# Mutational analysis of a minibinder against SecB

The target is the bacterial preprotein translocase subunit SecB.

Target sequence: MKIQLKGWRVKDLVLTSKQENSFSESNDNKFQLSFGHALDPDNPQEFIIGFKIELNEAMFSIALEMAFVFETDSKIDENFKDSSFLKINAPAIAFPYIRAYISNLTLQSGYDSIILPSINFVSLNEKNK

Starting minibinder: GRKKRRRVLTIKLPADATQEEIQEAFDQAAATVQEGYEEMKGENLWATFLYVDGTLTAILEEV

The two are predicted to dock like this:
Amino acid sequence: MKIQLKGWRVKDLVLTSKQENSFSESNDNKFQLSFGHALDPDNPQEFIIGFKIELNEAMFSIALEMAFVFETDSKIDENFKDSSFLKINAPAIAFPYIRAYISNLTLQSGYDSIILPSINFVSLNEKNK
Amino acid sequence: GRKKRRRVLTIKLPADATQEEIQEAFDQAAATVQEGYEEMKGENLWATFLYVDGTLTAILEEV
Repeated sequence: MKIQLKGWRVKDLVLTSKQENSFSESNDNKFQLSFGHALDPDNPQEFIIGFKIELNEAMFSIALEMAFVFETDSKIDENFKDSSFLKINAPAIAFPYIRAYISNLTLQSGYDSIILPSINFVSLNEKNK
Repeated sequence: GRKKRRRVLTIKLPADATQEEIQEAFDQAAATVQEGYEEMKGENLWATFLYVDGTLTAILEEV
């Protein structure tokens, strides 16, 4: 079975500037990434990986939700729900787009560009060790 | 309802951790989430990576 990224969209975005006088010494830096999948019975060769990102920096915060639509070359079955395509490969394909989005958003918003840490979804388990 | 299953891994990093050490922590957290997927085998599993104050928390939970 093969998967292919079809597209993505931002489902929700909130960027909030922080008051400079109140937060110049804030140390509450936070990065949170959550993701999961959605299957649509009416579209048995498509699935969605959803991401929620929260970033809290000294001068701003971001709450972002993105959805990535993938296509499969055969119908999704019960075995697919536990497969590495859904749990590893698709998130790994999507994450670089999120990194780029955040980097561009922060830079274009007048802040220092933020580059998210890499997440290695293709870890030792994919090597069947 | 049924009990919602949850797996949590916490990794504390020193204040002087290098970018390579931070990346290794994320790699370990990702491997733990993958092991959790194989054990829990659920339809509505969500993974969360939280990095705050030098502490990385990885959570795999039923939603």

Every structure and outcome here reflects how a computer model sees the interface, and none comes from an experiment.

## 1. Positions 26, 43 and 50

The first mutant changes F to I at position 26, E to D at position 43 and L to D at position 50. The binder's helical F26 rests on SecB's F31, P117 and I119, and its strand residue L50 on SecB's K30 and Q32. Loop residue E43 forms a salt bridge with SecB's K81, near the like-charged E78, and hydrogen-bonds through its backbone to H37.

The combination is predicted to diminish binding and is dropped. No reliable pose emerges, but reduced nonpolar contact or a shorter reach toward K81 could be responsible.

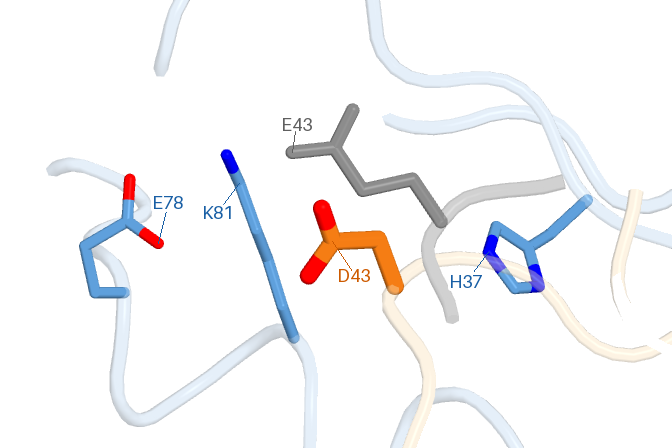
E to D at position 43 beside SecB's H37, E78 and K81, with the old side chain gray, the new one orange and target residues blue. Throughout, dashed lines are the polar contacts of just the one model drawn; some don't hold up in repeat predictions, and the text doesn't count them.

## 2. Positions 37 and 41

Y to Q at position 37 replaces a helix residue lying against SecB's K87, and K to E at position 41 alters a loop residue that grazes SecB's D82.

Predicted binding is essentially unchanged, so the starting sequence remains the working design. Q37 still rests on K87 and adds a hydrogen bond through its backbone, E41 stays marginal, and the binder's E43 stops packing against SecB's K81. The ring at position 37 seems dispensable.

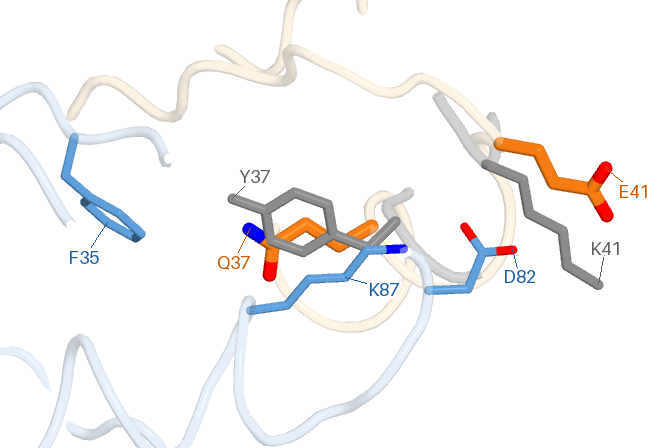
Y to Q at position 37 and K to E at position 41, with SecB's F35, D82 and K87.

## 3. Positions 34 and 48

This mutant carries Q to K at position 34 and T to Y at position 48. Binder Q34 only brushes SecB's I88, whereas T48 sits against SecB's Q32 and S34 and hydrogen-bonds to the latter.

The pair is expected to hurt badly and is discarded. The binder cannot be placed with confidence. Tyrosine may be too bulky for threonine's site, though the added positive charge could also contribute.

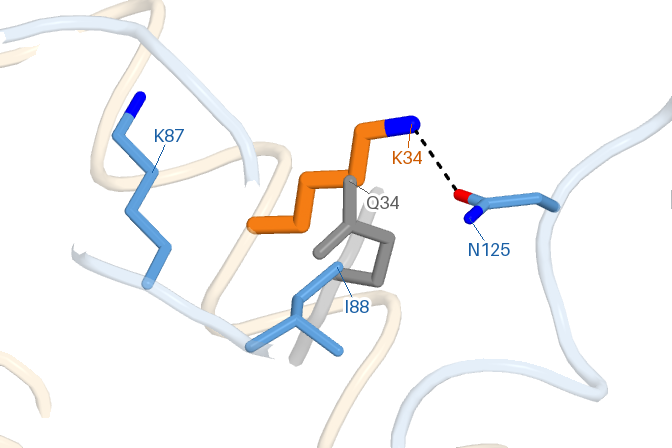
Q to K at position 34, with SecB's K87, I88 and N125.

## 4. Positions 26, 27 and 45

The mutations are F to W at position 26, D to L at position 27 and L to F at position 45. Binder F26 covers SecB's F31, P117 and I119, while D27 makes faint contact with SecB's N120, and L45 with its F35 and G36.

A large drop in binding is predicted, and none is kept. Without a dependable pose, crowding by the larger rings and loss of the aspartate's polarity both remain possible causes.

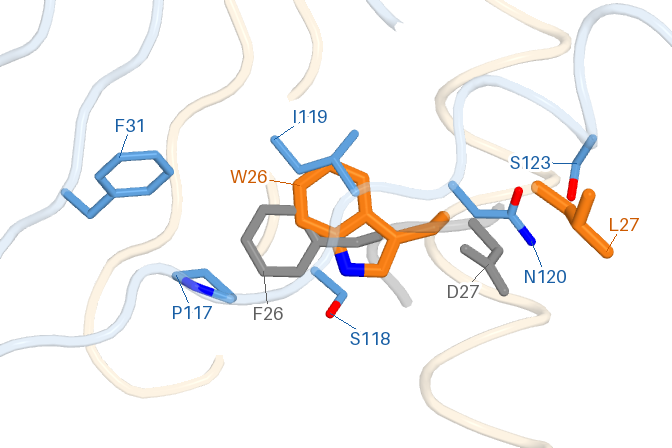
F to W at position 26 and D to L at position 27, with SecB's F31, P117, I119 and N120.

## 5. Positions 46, 49 and 51

Here the binder's strand receives W to V at position 46, F to W at position 49 and Y to E at position 51. W46 lies across SecB's S34, F35, G36 and K52. F49 pairs its backbone with SecB's L33 and contacts F35 and I119, while Y51 both pairs with and leans on SecB's F31.

The mutant is predicted to diminish binding sharply and is set aside. Its placement is uncertain, perhaps because changing these aromatic residues together disrupts the packing that supports strand pairing.

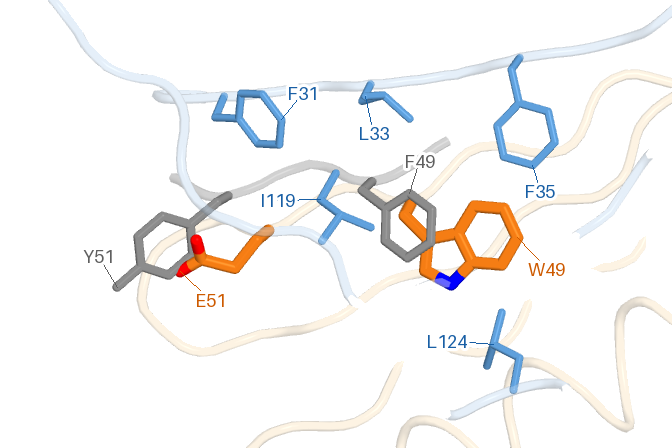
F to W at position 49 and Y to E at position 51, with SecB's F31, L33, F35 and I119.

## 6. Positions 48 and 49

T to Y at position 48 is now combined with F to I at position 49. The threonine hydrogen-bonds to SecB's S34, and the phenylalanine, on the strand's opposite face, meets SecB's F35 and I119.

These mutations are expected to hurt severely, leaving the working design unchanged. No trustworthy pose results. One face gains bulk and the other loses a ring, and either might unsettle the strand.

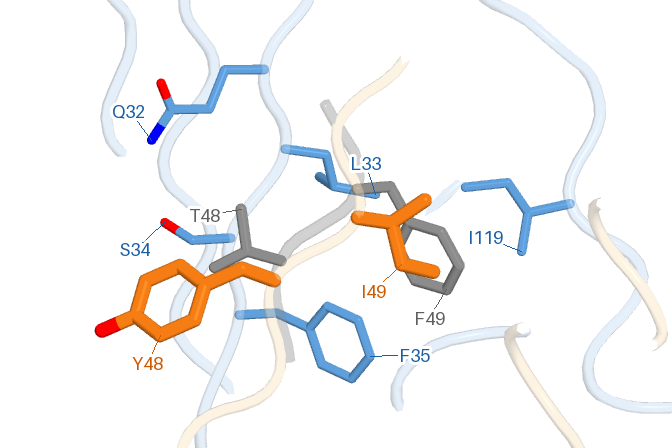
T to Y at position 48 and F to I at position 49, with SecB's Q32, S34, F35 and I119.

## 7. Positions 38, 42 and 46

This mutant combines E to L at position 38, G to A at position 42 and W to I at position 46. Binder E38 has no consistent partner, G42 skims SecB's D82, and W46 spans SecB's S34, F35, G36 and K52.

Together they are predicted to boost binding greatly, and the mutant becomes the working design. L38 rests on SecB's L124, the A42 backbone hydrogen-bonds to SecB's K87, and I46 only grazes the target's strand. Elsewhere, binder D27 gains a hydrogen bond to SecB's N120, and A30 and V33 reach SecB's F121. The helix appears better seated, although no single mutation can be credited.

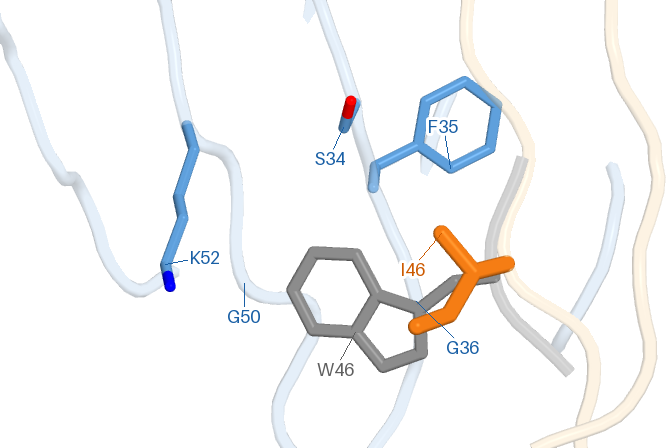
W to I at position 46, with SecB's S34, F35, G36 and K52.

## 8. Position 49

F to I at position 49 is tested alone, removing the ring that contacts SecB's F35 and I119 beside the backbone pairing with L33.

The mutation is expected to hurt greatly and is rejected. The model finds no convincing pose. Isoleucine is hydrophobic and suits strands, so the site probably needs phenylalanine's particular size and flat shape, consistent with the earlier tryptophan mutant.

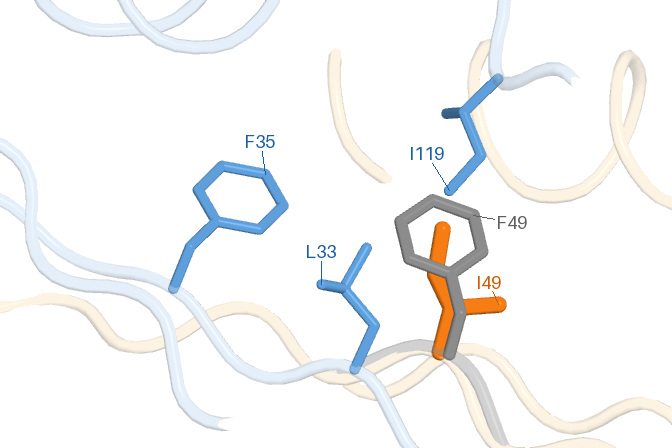
F to I at position 49, with SecB's L33, F35 and I119.

## 9. Positions 22 and 48

I to A at position 22 trims a helix residue with no lasting target contact. T to H at position 48 replaces the side chain that meets SecB's Q32 and S34.

The pair is predicted to diminish binding markedly and is not retained. Again the pose is unresolved. Every mutant with a ring at position 48 fares poorly, suggesting limited room, but each carries another mutation; here A22 might loosen the binder's own core.

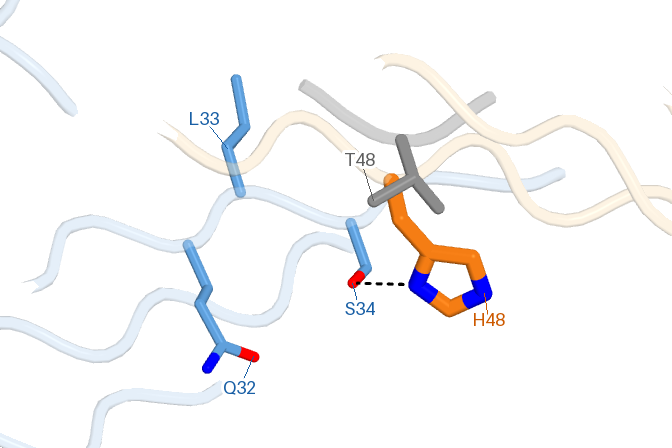
T to H at position 48, with SecB's Q32, L33 and S34.

## 10. Position 45

L to Q at position 45 changes a strand residue in only glancing contact with SecB's F35, G36 and K87.

Glutamine is expected to hurt, so leucine stays. Q45 does gain a hydrogen bond to K87, and the contacts therefore leave the result unexplained. Leucine may provide nonpolar packing that an amide cannot replace.

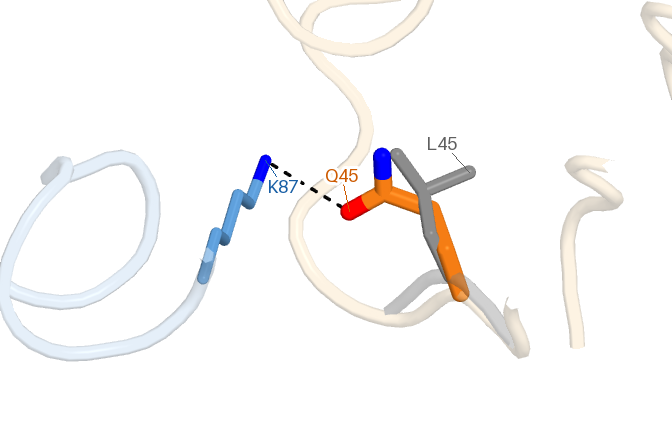
L to Q at position 45, with SecB's K87.

## 11. Position 34

The mutation is Q to E at position 34. In the working design, this glutamine lies against SecB's I88, F121, V122 and L124 and hydrogen-bonds to the V122 backbone.

The change is predicted to boost binding and is carried forward. E34 keeps these contacts except L124 and adds hydrogen bonds to the backbone and side chain of SecB's S123. Binder Y37 and L45 engage SecB's K87 more closely, while V33 leaves F121. Because V122 and S123 begin a target helix, the carboxylate probably caps its free backbone NH groups, which the lysine tried earlier could not do.

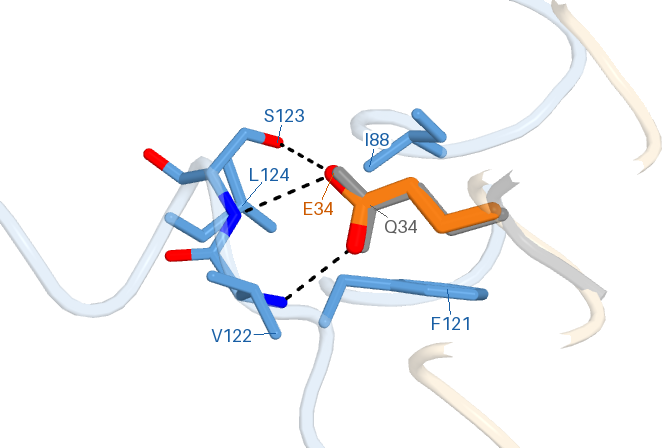
Q to E at position 34, with SecB's I88, F121, V122 and S123.

## 12. Positions 36 and 37

G to W at position 36 accompanies Y to Q at position 37. The glycine has no regular target contact, while the tyrosine rests on SecB's K87 and I88 and hydrogen-bonds to the K87 backbone.

The pair is expected to help and enters the working design. W36 stays clear of the target, and Q37 preserves the packing while bonding to K87 through its own backbone. The binder's M40 backbone replaces that of A42 in bonding to K87, and K41 settles against SecB's D82, although F26 loses SecB's I119 and L45 loses K87. Replacing glycine may steady the helix, but the mutations are not tested separately.

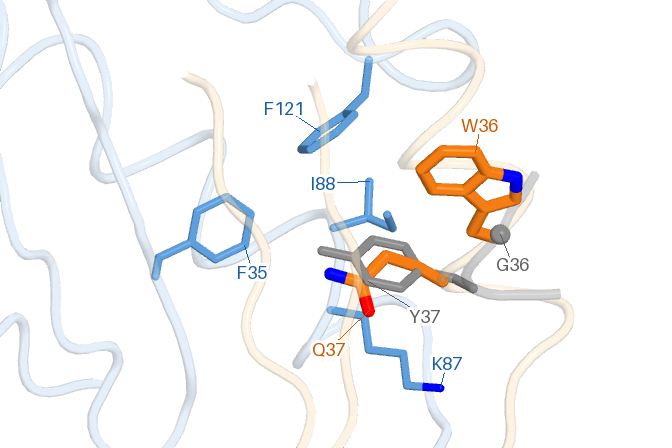
G to W at position 36 and Y to Q at position 37, with SecB's F35, K87, I88 and F121.

## 13. Positions 30, 51 and 52

This mutant has A to F at position 30, Y to E at position 51 and V to T at position 52. Binder A30 touches SecB's F121, Y51 pairs its backbone with SecB's F31, and V52 rests on SecB's K30.

A steep decline in binding is predicted, and the mutant is abandoned. F30 now meets SecB's I119, E51 pairs with SecB's K30 as well as F31, and T52 moves to SecB's D28. Binder F49 loses I119, and E34 loses its bond to the S123 side chain. The new ring may displace F49 and shift the interface, though the strand mutations could share the blame.

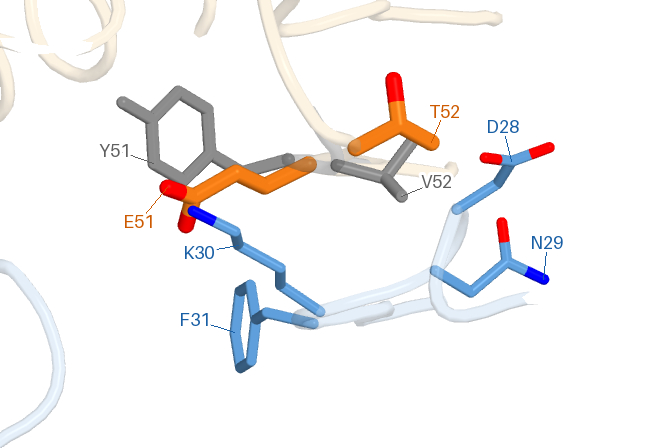
Y to E at position 51 and V to T at position 52, with SecB's D28, N29, K30 and F31.

## 14. Position 53

D to E at position 53 lengthens a loop residue at the fringe of SecB's N27, D28 and N29.

The mutation is expected to make little difference and is not adopted. E53 reaches SecB's D28, and binder F26 regains SecB's I119. Repulsion between the neighboring carboxylates may offset the added contact.

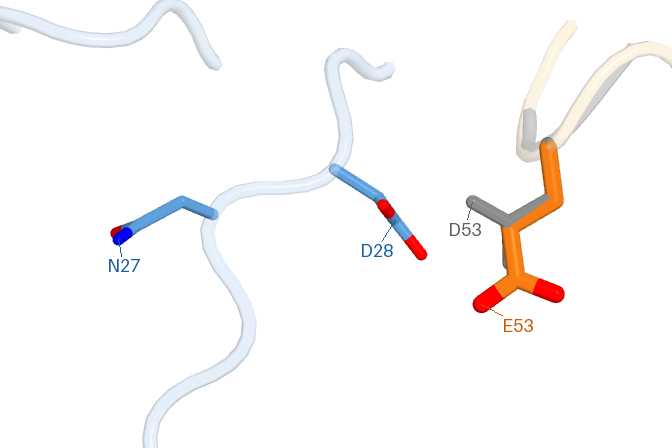
D to E at position 53, with SecB's N27 and D28.

## 15. Position 44

N to T at position 44 replaces a loop residue that hydrogen-bonds to SecB's H37.

Predicted binding holds about level, and the working design keeps asparagine. T44 packs against H37 instead, suggesting that the hydrogen bond is replaceable.

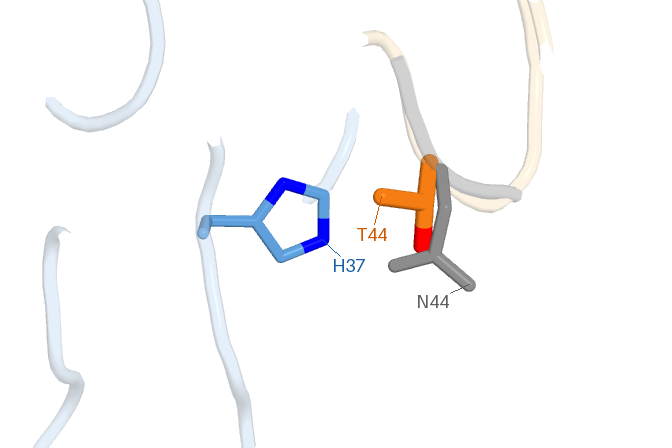
N to T at position 44, with SecB's H37.

## 16. Position 27

D to L at position 27 is examined alone, now that the aspartate hydrogen-bonds to SecB's N120.

Leucine is predicted to diminish binding and is not kept. It finds no stable partner, binder E34 loses its bonds to SecB's S123, and contact with SecB's I88 passes from binder Q37 to L38. The aspartate probably helps hold the helix in position.

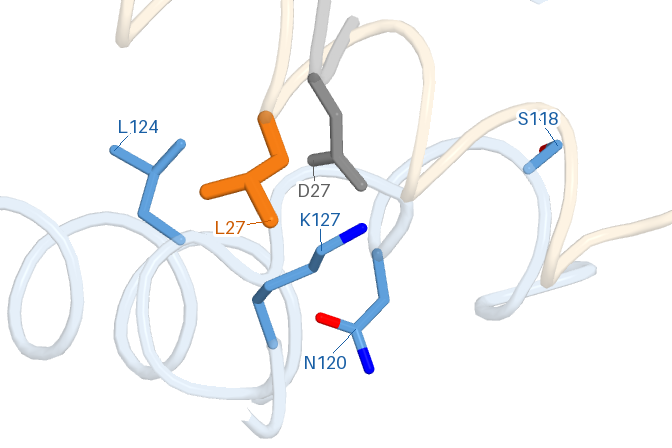
D to L at position 27, with SecB's S118, N120, L124 and K127.

## 17. Position 34

E to P at position 34 replaces the glutamate that contacts SecB's I88 and F121 and hydrogen-bonds to V122 and S123.

This is expected to hurt substantially, and glutamate is retained. No credible pose is obtained. Proline lacks the capping carboxylate and probably also distorts the binder's helix.

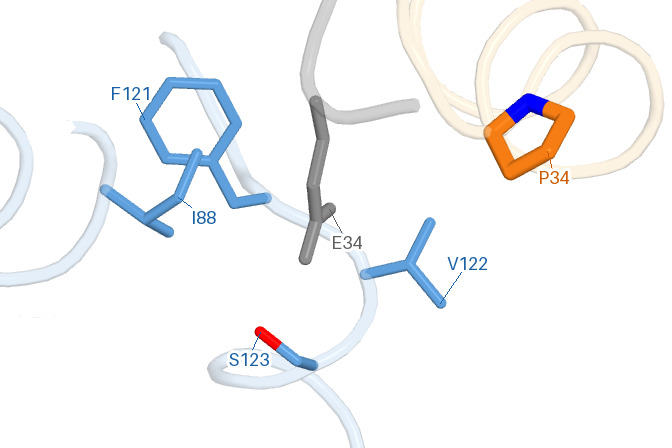
E to P at position 34, laid onto the working design's pose, with SecB's I88, F121, V122 and S123.

## The resulting design

The best design is mutant 12, which has a confidently modelled interface and is predicted to bind far better than the start. It carries E34, W36, Q37, L38, A42 and I46.

Final sequence: GRKKRRRVLTIKLPADATQEEIQEAFDQAAATVEEWQLEMKAENLIATFLYVDGTLTAILEEV

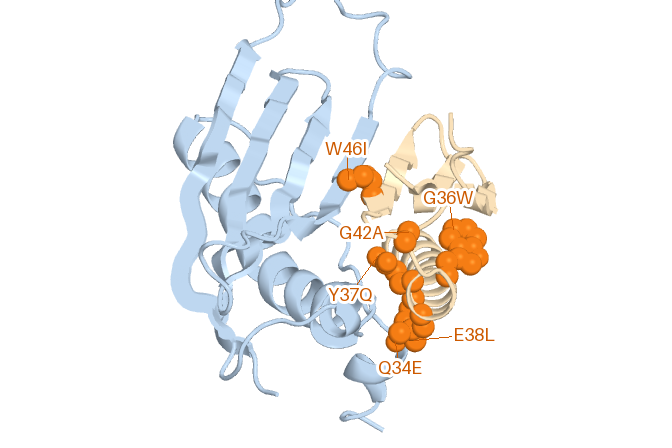
The final complex, with SecB pale blue, the binder pale orange and side chains that differ from the start as orange spheres.

## What the predictions favor against SecB

The predictions favor a binder strand whose positions 47, 49 and 51 pair with SecB's F35, L33 and F31. Phenylalanine at position 49, against SecB's I119, is the clearest side-chain preference there. Leucine is preferred to glutamine at position 45, and a small polar residue appears to suit position 48.

On the helix, they favor glutamate at position 34 for SecB's V122 and S123, and aspartate at position 27 for N120. Less directly supported are phenylalanine at position 26 against SecB's F31 and P117, and a small residue at position 30 against F121. Binder Q23 bonds to SecB's S118, Q37 and M40 to K87, and E43 to K81. Positions 44 and 53 tolerate conservative changes.

The predictions argue against isoleucine at position 49, leucine at 27 and proline at 34. Rings at positions 30 and 48, lysine at 34 and glutamate at 51 also look unfavorable, though they appear only alongside other mutations.